Mutational analysis of a minibinder designed against a DUF5071 protein

The target is a DUF5071 domain-containing protein from Paenibacillaceae.

Target sequence: MDIKELVPKHKSDFDRINDLKKLSLDQIRPILPDLLEWLQDINWPIAIEVEEILIGFQEELVPHLKNIFNVVDGQWKYFLLYGLIKRLPDEVLVELKEDLERMLYYPTRDEIDEELDDILKKLLQRIM

Starting minibinder sequence: MDEEFRKEVERLIEIAKKNAKNPDFDSEAFIRYLEAFRREVRAKVEDEDLKEKLKIDLVSIIRNFRHRIDPEIGKKPPLFE

The predicted pose of the binder on its target:
């Protein structure tokens, strides 16, 4: 089975969500980056379901999140910070500390435009 | 006062839906209004849970219309099609 065929194909693809829920974390792991792309707008119908699948991966999300923090897409960062990242446990969040500090103190233009400082301060306070 | 902000976001969502495929709609002017209103929400809404919800909705609408102007932004389909 090609796991990439199970990546949701549109914003309301609940059939693929149901297929993914039947699989183990090991089977889903290769498409974590593709699933994170479905969190670019939390108001997409499937986005909450995708977030529920992703939260189970915990620290395995960290390298992928670091990659996203380097993309010029402040809105994607906004949705991730207020959703998935806020739900990560403190011991996982601490692995993102340097990235959160960079976005707070040395933001790129896309990060300034989205006013990420409010959520970044709250997250950093959890891991001090 | 928080109710007035909630009603305005509801109105803006309806405008977004009606004009999602309207090529004559001034997306840049709409985005400018949305950005200004987002800052009003940040500054003036007192209920923190409502403030967060309204800002999330505004960011989604803004993303939808930015995608129409610059399709390289998040190559997935926009919220309103």

All structures and binding effects described here are model predictions, not experimental findings.

The first variant carries R39Q and D57E. In the starting binder, Arg39 on helix 2 forms a salt bridge with the target's Glu115, and Asp57 on helix 3 hydrogen-bonds to the target's Asn43. The pair is predicted to be strongly deleterious, leaving the starting design as the running best. Gln39 retains only a hydrogen bond to Glu115, and Glu57 merely grazes Asn43. Lost charge attraction and a carboxylate that now reaches too far may both contribute.

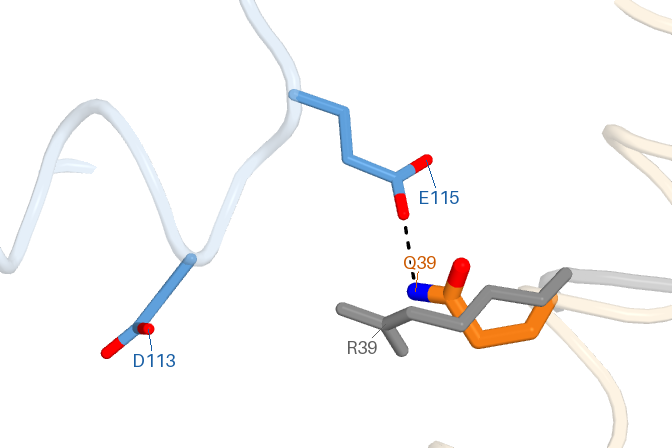
R39Q beside the target's Asp113 and Glu115, with the old side chain gray, the new one orange and target residues blue. Dashes in these pictures mark polar contacts in a single prediction; the text counts only contacts that most of the models share.

The next variant combines R38K, D57E and R63N. Besides Asp57, this alters Arg38, which grips the target's Glu114 by both side chain and backbone, and Arg63 on helix 3, which bonds to the target's Gln40 backbone, Asp73 and Gln75. By the model, it is far less likely to bind. No reliable pose emerges. Asparagine is probably too short to span the partners of Arg63, although the other mutations may share responsibility.

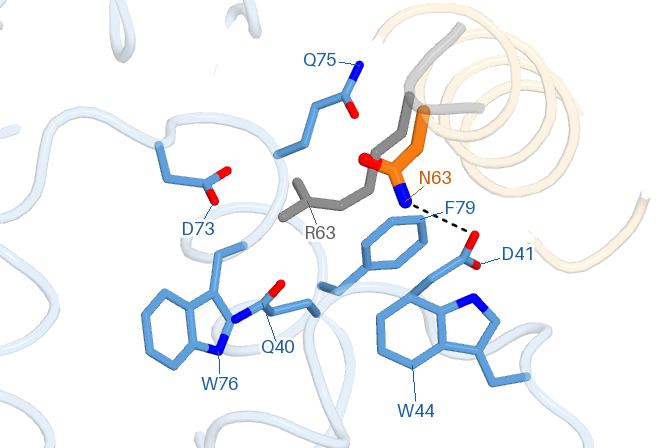
R63N among target residues including Gln40, Asp73 and Gln75.

R63L is then paired with P78R, which replaces a proline in the binder's C-terminal loop that just brushes the target's Lys11 and Trp44. Affinity is expected to fall sharply. The binder has no well-defined placement. Leucine can make none of the polar bonds of Arg63, and removing the proline may loosen the loop.

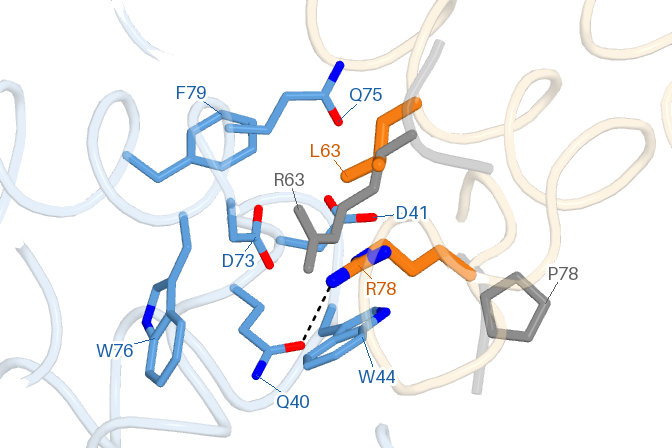
R63L and P78R, with target residues including Gln40, Trp44, Asp73 and Gln75.

E52D, S60E and K75R follow. On helix 3, Glu52 rests on the target's Tyr82 and pairs with its Lys86, while Ser60 hydrogen-bonds to its Asp41 and Asn43; the binder's Lys75 has no lasting contact. The combination is predicted to be highly deleterious. The model cannot settle on a complex, plausibly because glutamate brings bulk and negative charge next to Asp41.

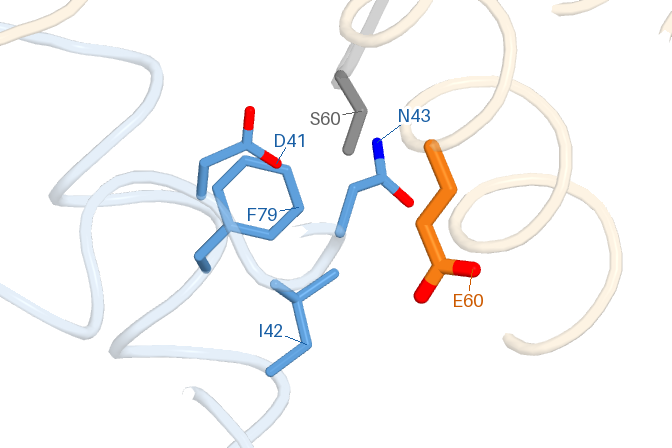
S60E with the target's Asp41, Ile42, Asn43 and Phe79.

Another variant joins R38T, at the arginine holding the target's Glu114, to I56D, at a helix 3 isoleucine lying against the target's Phe79. Binding becomes much less likely, by the model. No dependable pose is found. Threonine cannot form the salt bridge, and a charged aspartate would be costly to bury against an aromatic ring.

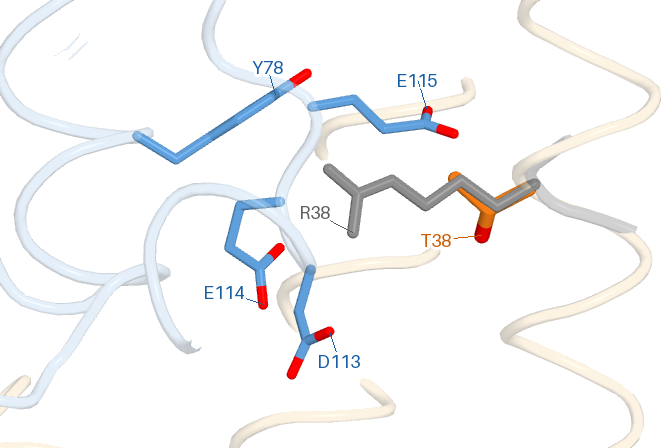
R38T, laid onto the earlier pose, near the target's Tyr78, Asp113, Glu114 and Glu115.

K76Y and E81Q alter the binder's C-terminal loop. Lys76 pairs with the target's Glu37 and lies against its Trp38 and Trp44, and Glu81 pairs with its Lys11. These mutations are expected to reduce affinity. Tyr76 touches only Glu37, Gln81 makes no stable contact, and the binder's Pro77 loses its backbone hydrogen bond to Trp44. Removing both salt bridges probably weakens the loop's attachment.

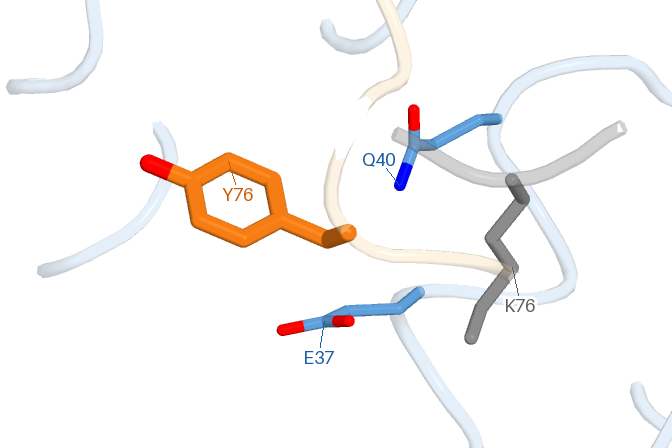
K76Y near the target's Glu37 and Gln40, with the old binder laid onto the new pose.

S60F and R66S change two helix 3 residues: the serine bonded to the target's Asp41 and Asn43, and an arginine paired with its Glu114. The predicted effect is severely deleterious. The complex is left unresolved. Phenylalanine, like glutamate before it, is much larger than serine, which suggests that position 60 has little room, though the lost arginine may also matter.

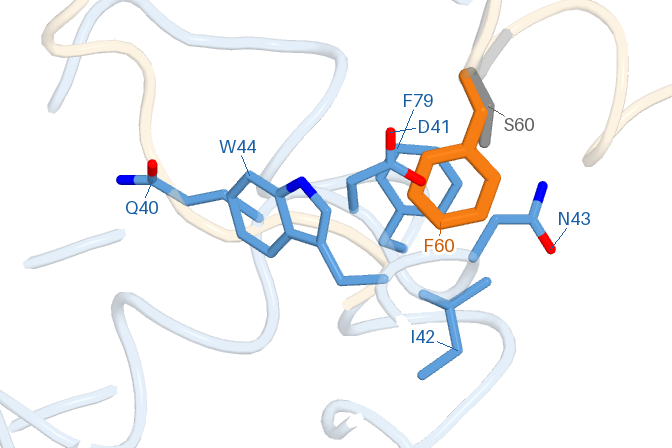
S60F, laid onto the earlier pose, among target residues including Asp41 and Asn43.

R38M, E52D and R63K together alter the binder's salt bridges to the target's Glu114, Lys86 and Asp73, respectively. The model rates this variant far less likely to bind. It yields no trustworthy pose, even though two of the mutations conserve charge. Aspartate has less reach than glutamate, lysine lacks arginine's broad hydrogen-bonding head, and methionine is uncharged, so any of the three could be responsible.

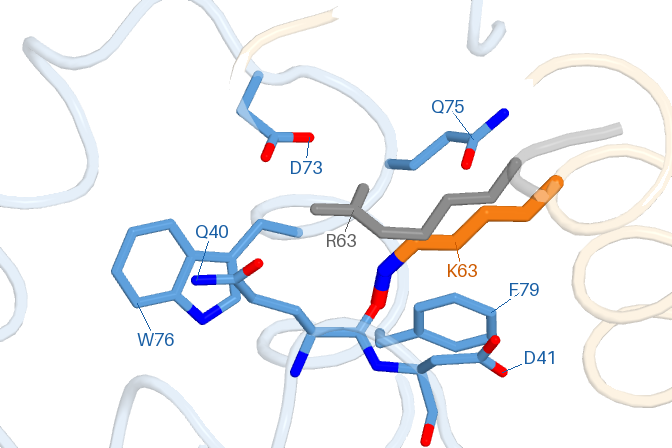
R63K among target residues including Gln40, Asp73 and Gln75.

V59Q, R63Y and K76E come next. Val59 on helix 3 nestles against the target's Gln75, Tyr78 and Phe79, while Arg63 and Lys76 pair with its Asp73 and Glu37. A large reduction in affinity is expected. The binder's position is again uncertain. Likely costs are a polar amide on an aromatic patch, the loss of the Arg63 network, and a negative charge facing Glu37.

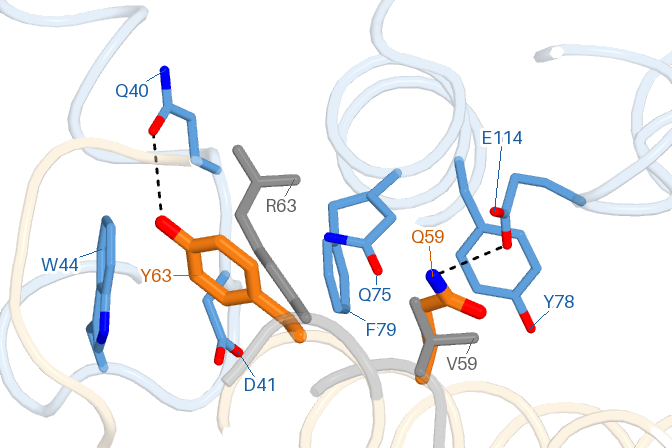
R63Y and V59Q with target residues including Gln40, Gln75, Tyr78 and Phe79.

R39E and L79A replace the arginine paired with the target's Glu115 and a loop leucine that lies on the target's Asn43 and Trp44 and bonds through its backbone to Lys11. The variant is predicted to be deleterious. Glu39 sits close to the like-charged Glu115, and Ala79 loses steady contact with the target. Repulsion and lost packing are both plausible causes. Since this variant fares less badly than the first despite reversing the charge at position 39, D57E may account for much of that earlier loss.

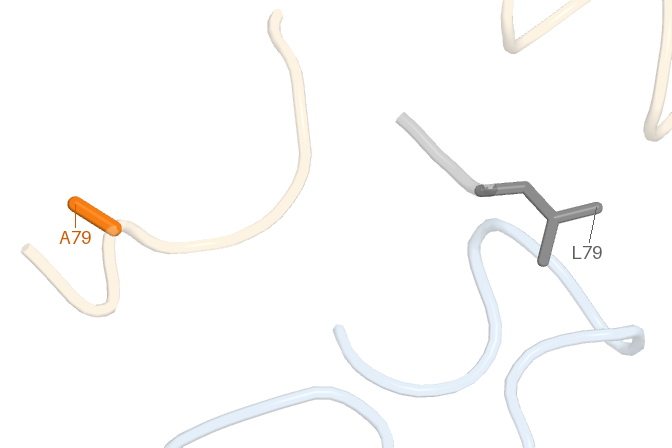
L79A, with the old binder laid onto the new pose and no target residue near enough to draw.

R39Y and R63K substitute the arginines that face the target's Glu115 and Asp73. The result is much less likely to bind, by the model. No credible complex is obtained. Tyrosine gives up one salt bridge, and lysine probably cannot serve all the partners of Arg63 at once, but the two effects cannot be separated.

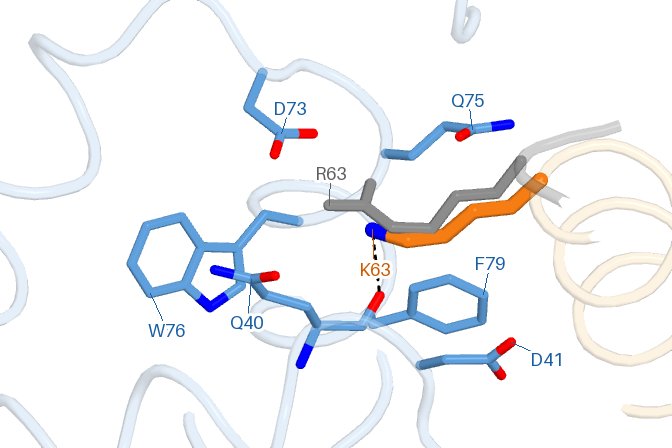
R63K near the target's Gln40, Asp41, Asp73, Gln75, Trp76 and Phe79.

The following variant carries R42H, I56T and K76E. Arg42 on helix 2 forms salt bridges with the target's Glu115, Asp117 and Asp118; Ile56 contacts its Phe79, and Lys76 its Glu37, Trp38 and Trp44. The set is expected to reduce affinity greatly. His42 only skims Glu115 and Asp118, and Glu76 scarcely reaches Trp44. Thr56 gains hydrogen bonds to the target's Tyr78, but these apparently cannot offset the loss of positive charge against an acidic surface.

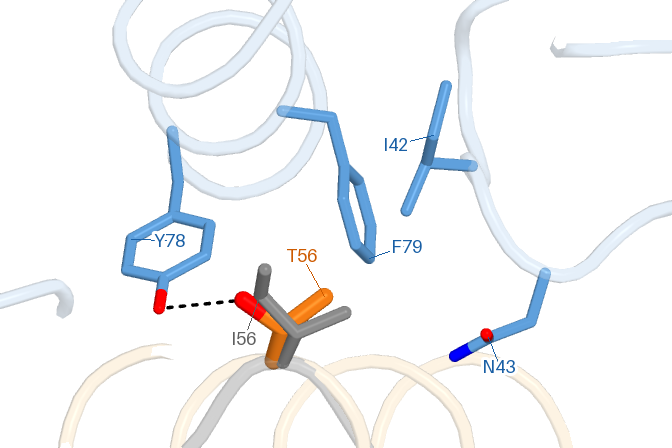
I56T with the target's Ile42, Asn43, Tyr78 and Phe79.

K75E, K76M and E81K all lie in the binder's loop, where Lys75 has no steady partner and Lys76 and Glu81 pair with the target's Glu37 and Lys11. They are predicted to be deleterious. Both salt bridges disappear, as do the backbone hydrogen bonds of the binder's Pro77 and Leu79. Lys81 settles against the target's Pro45, but the rearranged loop seems less well secured.

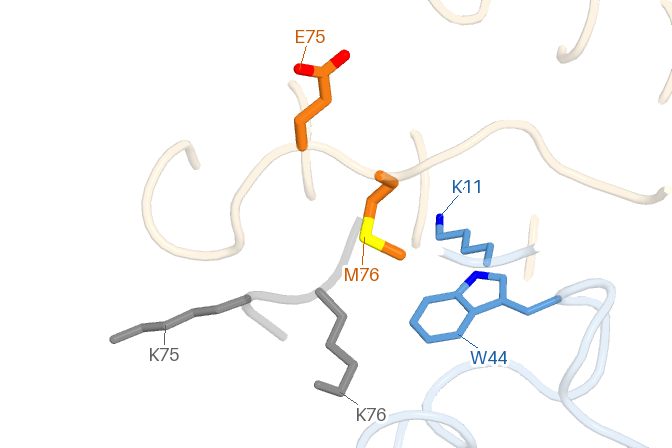
K76M and K75E with the target's Lys11 and Trp44, the old binder laid onto the new pose.

E28A and R38K change a helix 2 glutamate with no regular target contact and the arginine that grips the target's Glu114. By the model, this variant is less likely to bind. Lys38 keeps the salt bridge but neither the packing nor the hydrogen bond to the Glu114 backbone, and the binder's Lys55 shifts from the target's Asp118 to its Tyr78. Charge alone thus appears insufficient at position 38.

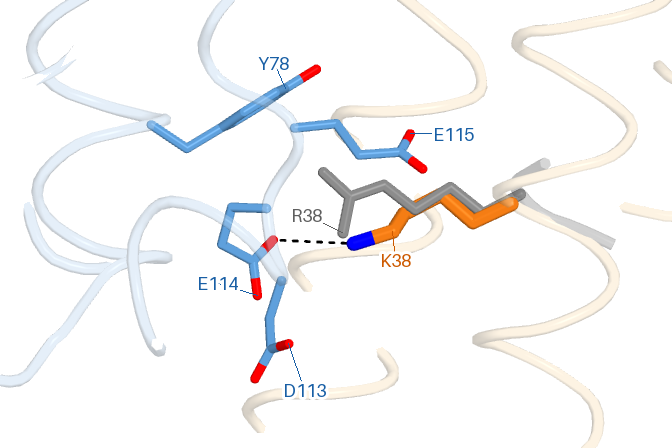
R38K near the target's Tyr78, Asp113, Glu114 and Glu115.

H67R, on helix 3, and I73L, in the loop, replace binder residues that make no persistent contact with the target. The pair is predicted to be beneficial, and this variant becomes the running best. Arg67 lightly touches the target's Trp44, and Leu73 has no steady partner. The binder's Arg66 moves from the target's Glu114 to its Gln75, while Lys76 stops packing on Glu37 and Trp38. These contacts do not explain the gain, though added positive charge may suit the acidic target.

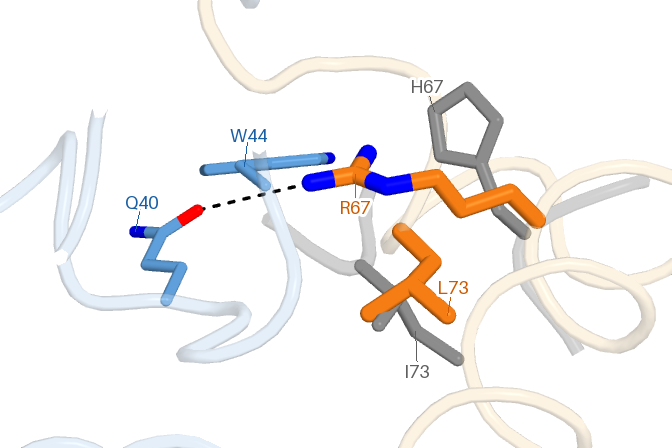
H67R and I73L with the target's Gln40 and Trp44.

E52S, R66S and K76I are introduced on this new background, in which Glu52 contacts the target's Tyr82 and Lys86, Arg66 bonds to its Gln75, and Lys76 grazes its Gln40. Affinity is expected to drop relative to the running best. Ser52 stays on Tyr82 without the salt bridge, and Ser66 loses steady contact. Ile76 packs against the target's Trp44, and the binder's Lys55 and Ile56 gain aromatic contacts, but these seem not to repay the lost polar bonds.

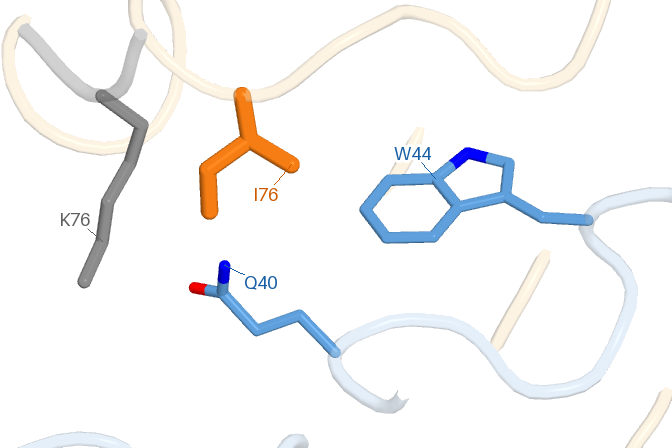
K76I near the target's Gln40 and Trp44, with the old binder laid onto the new pose.

M1G and I69L alter the binder's first residue and a helix 3 isoleucine, neither in steady contact with the target. The change is predicted to be neutral and is not carried forward. The new residues likewise stay clear of the target, which probably explains the lack of effect.

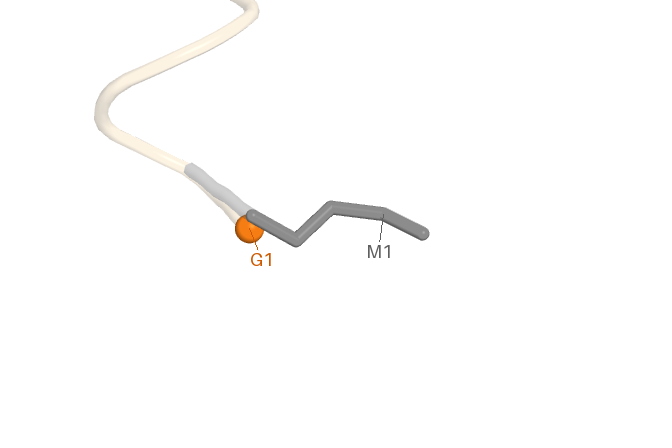
M1G, with no target residue near enough to draw.

E28A, K55G and E72D are also made on the running best. Lys55 on helix 3 forms a salt bridge with the target's Asp118, whereas Glu28 and the loop residue Glu72 have no stable partners. The mutations are expected to enhance affinity, and all three are kept. Gly55 only brushes the target's Tyr78, but the neighboring Ile56 now packs on the target's Ile42 and bonds through its backbone to Tyr78. Arg63 adds a hydrogen bond to the target's Gln40, while Arg66 lets go of Gln75. Removing the lysine side chain may let helix 3 seat more closely, although no variant isolates K55G.

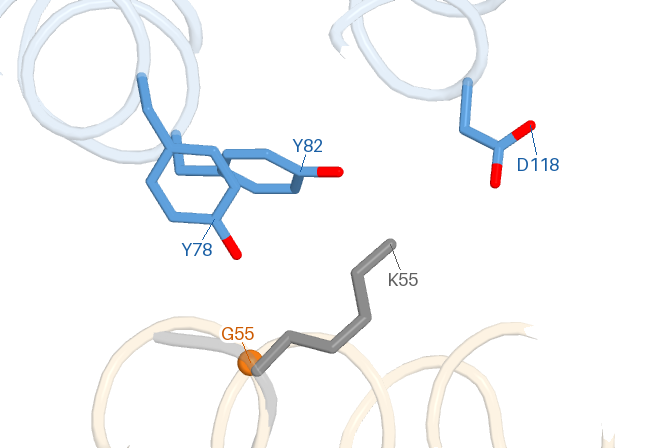
K55G with the target's Tyr78, Tyr82 and Asp118.

This variant is the best overall. It differs from the start by E28A, K55G, H67R, E72D and I73L, and the model, which is confident in its interface, finds it far more likely to bind.

Final sequence: MDEEFRKEVERLIEIAKKNAKNPDFDSAAFIRYLEAFRREVRAKVEDEDLKEKLGIDLVSIIRNFRRRIDPDLGKKPPLFE

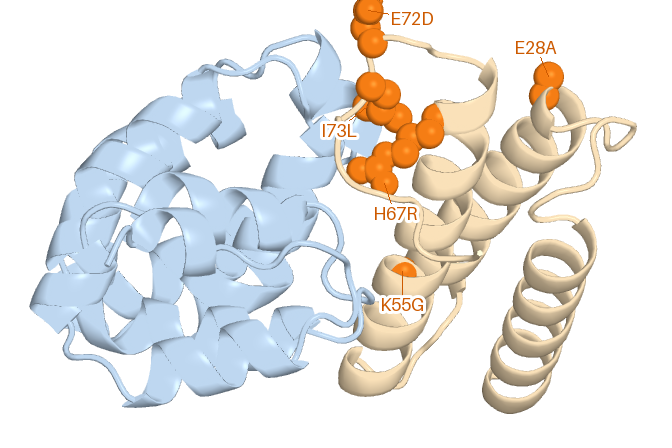
The final complex, with the target pale blue, the binder pale orange and side chains that differ from the start as orange spheres.

The predictions favor a binder that meets the target's acidic stretch of Glu114, Glu115, Asp117 and Asp118 with arginines at positions 38, 39, 42 and 66. They also favor Arg63, which links the target's Gln40, Asp73 and Gln75; every variant replacing it lacks a reliable pose, even with lysine. Hydrophobic Ile56 and Val59 suit the surface formed by the target's Ile42, Tyr78, Phe79 and Tyr82, and the short, polar Asp57 and Ser60 suit its Asn43 and, for the serine, Asp41. Glutamates at positions 48 and 52 complement the target's Lys122, with Glu52 also reaching Lys86. In the loop, Lys76 is preferred beside the target's Glu37 and Trp38, while the salt bridge from position 55 appears dispensable.

The predictions disfavor shortening or neutralizing the contact arginines, placing acids against target carboxylates, enlarging residues 57 or 60, and making 56 or 59 polar. Because every variant carries several mutations, these preferences are inferences from the series as a whole.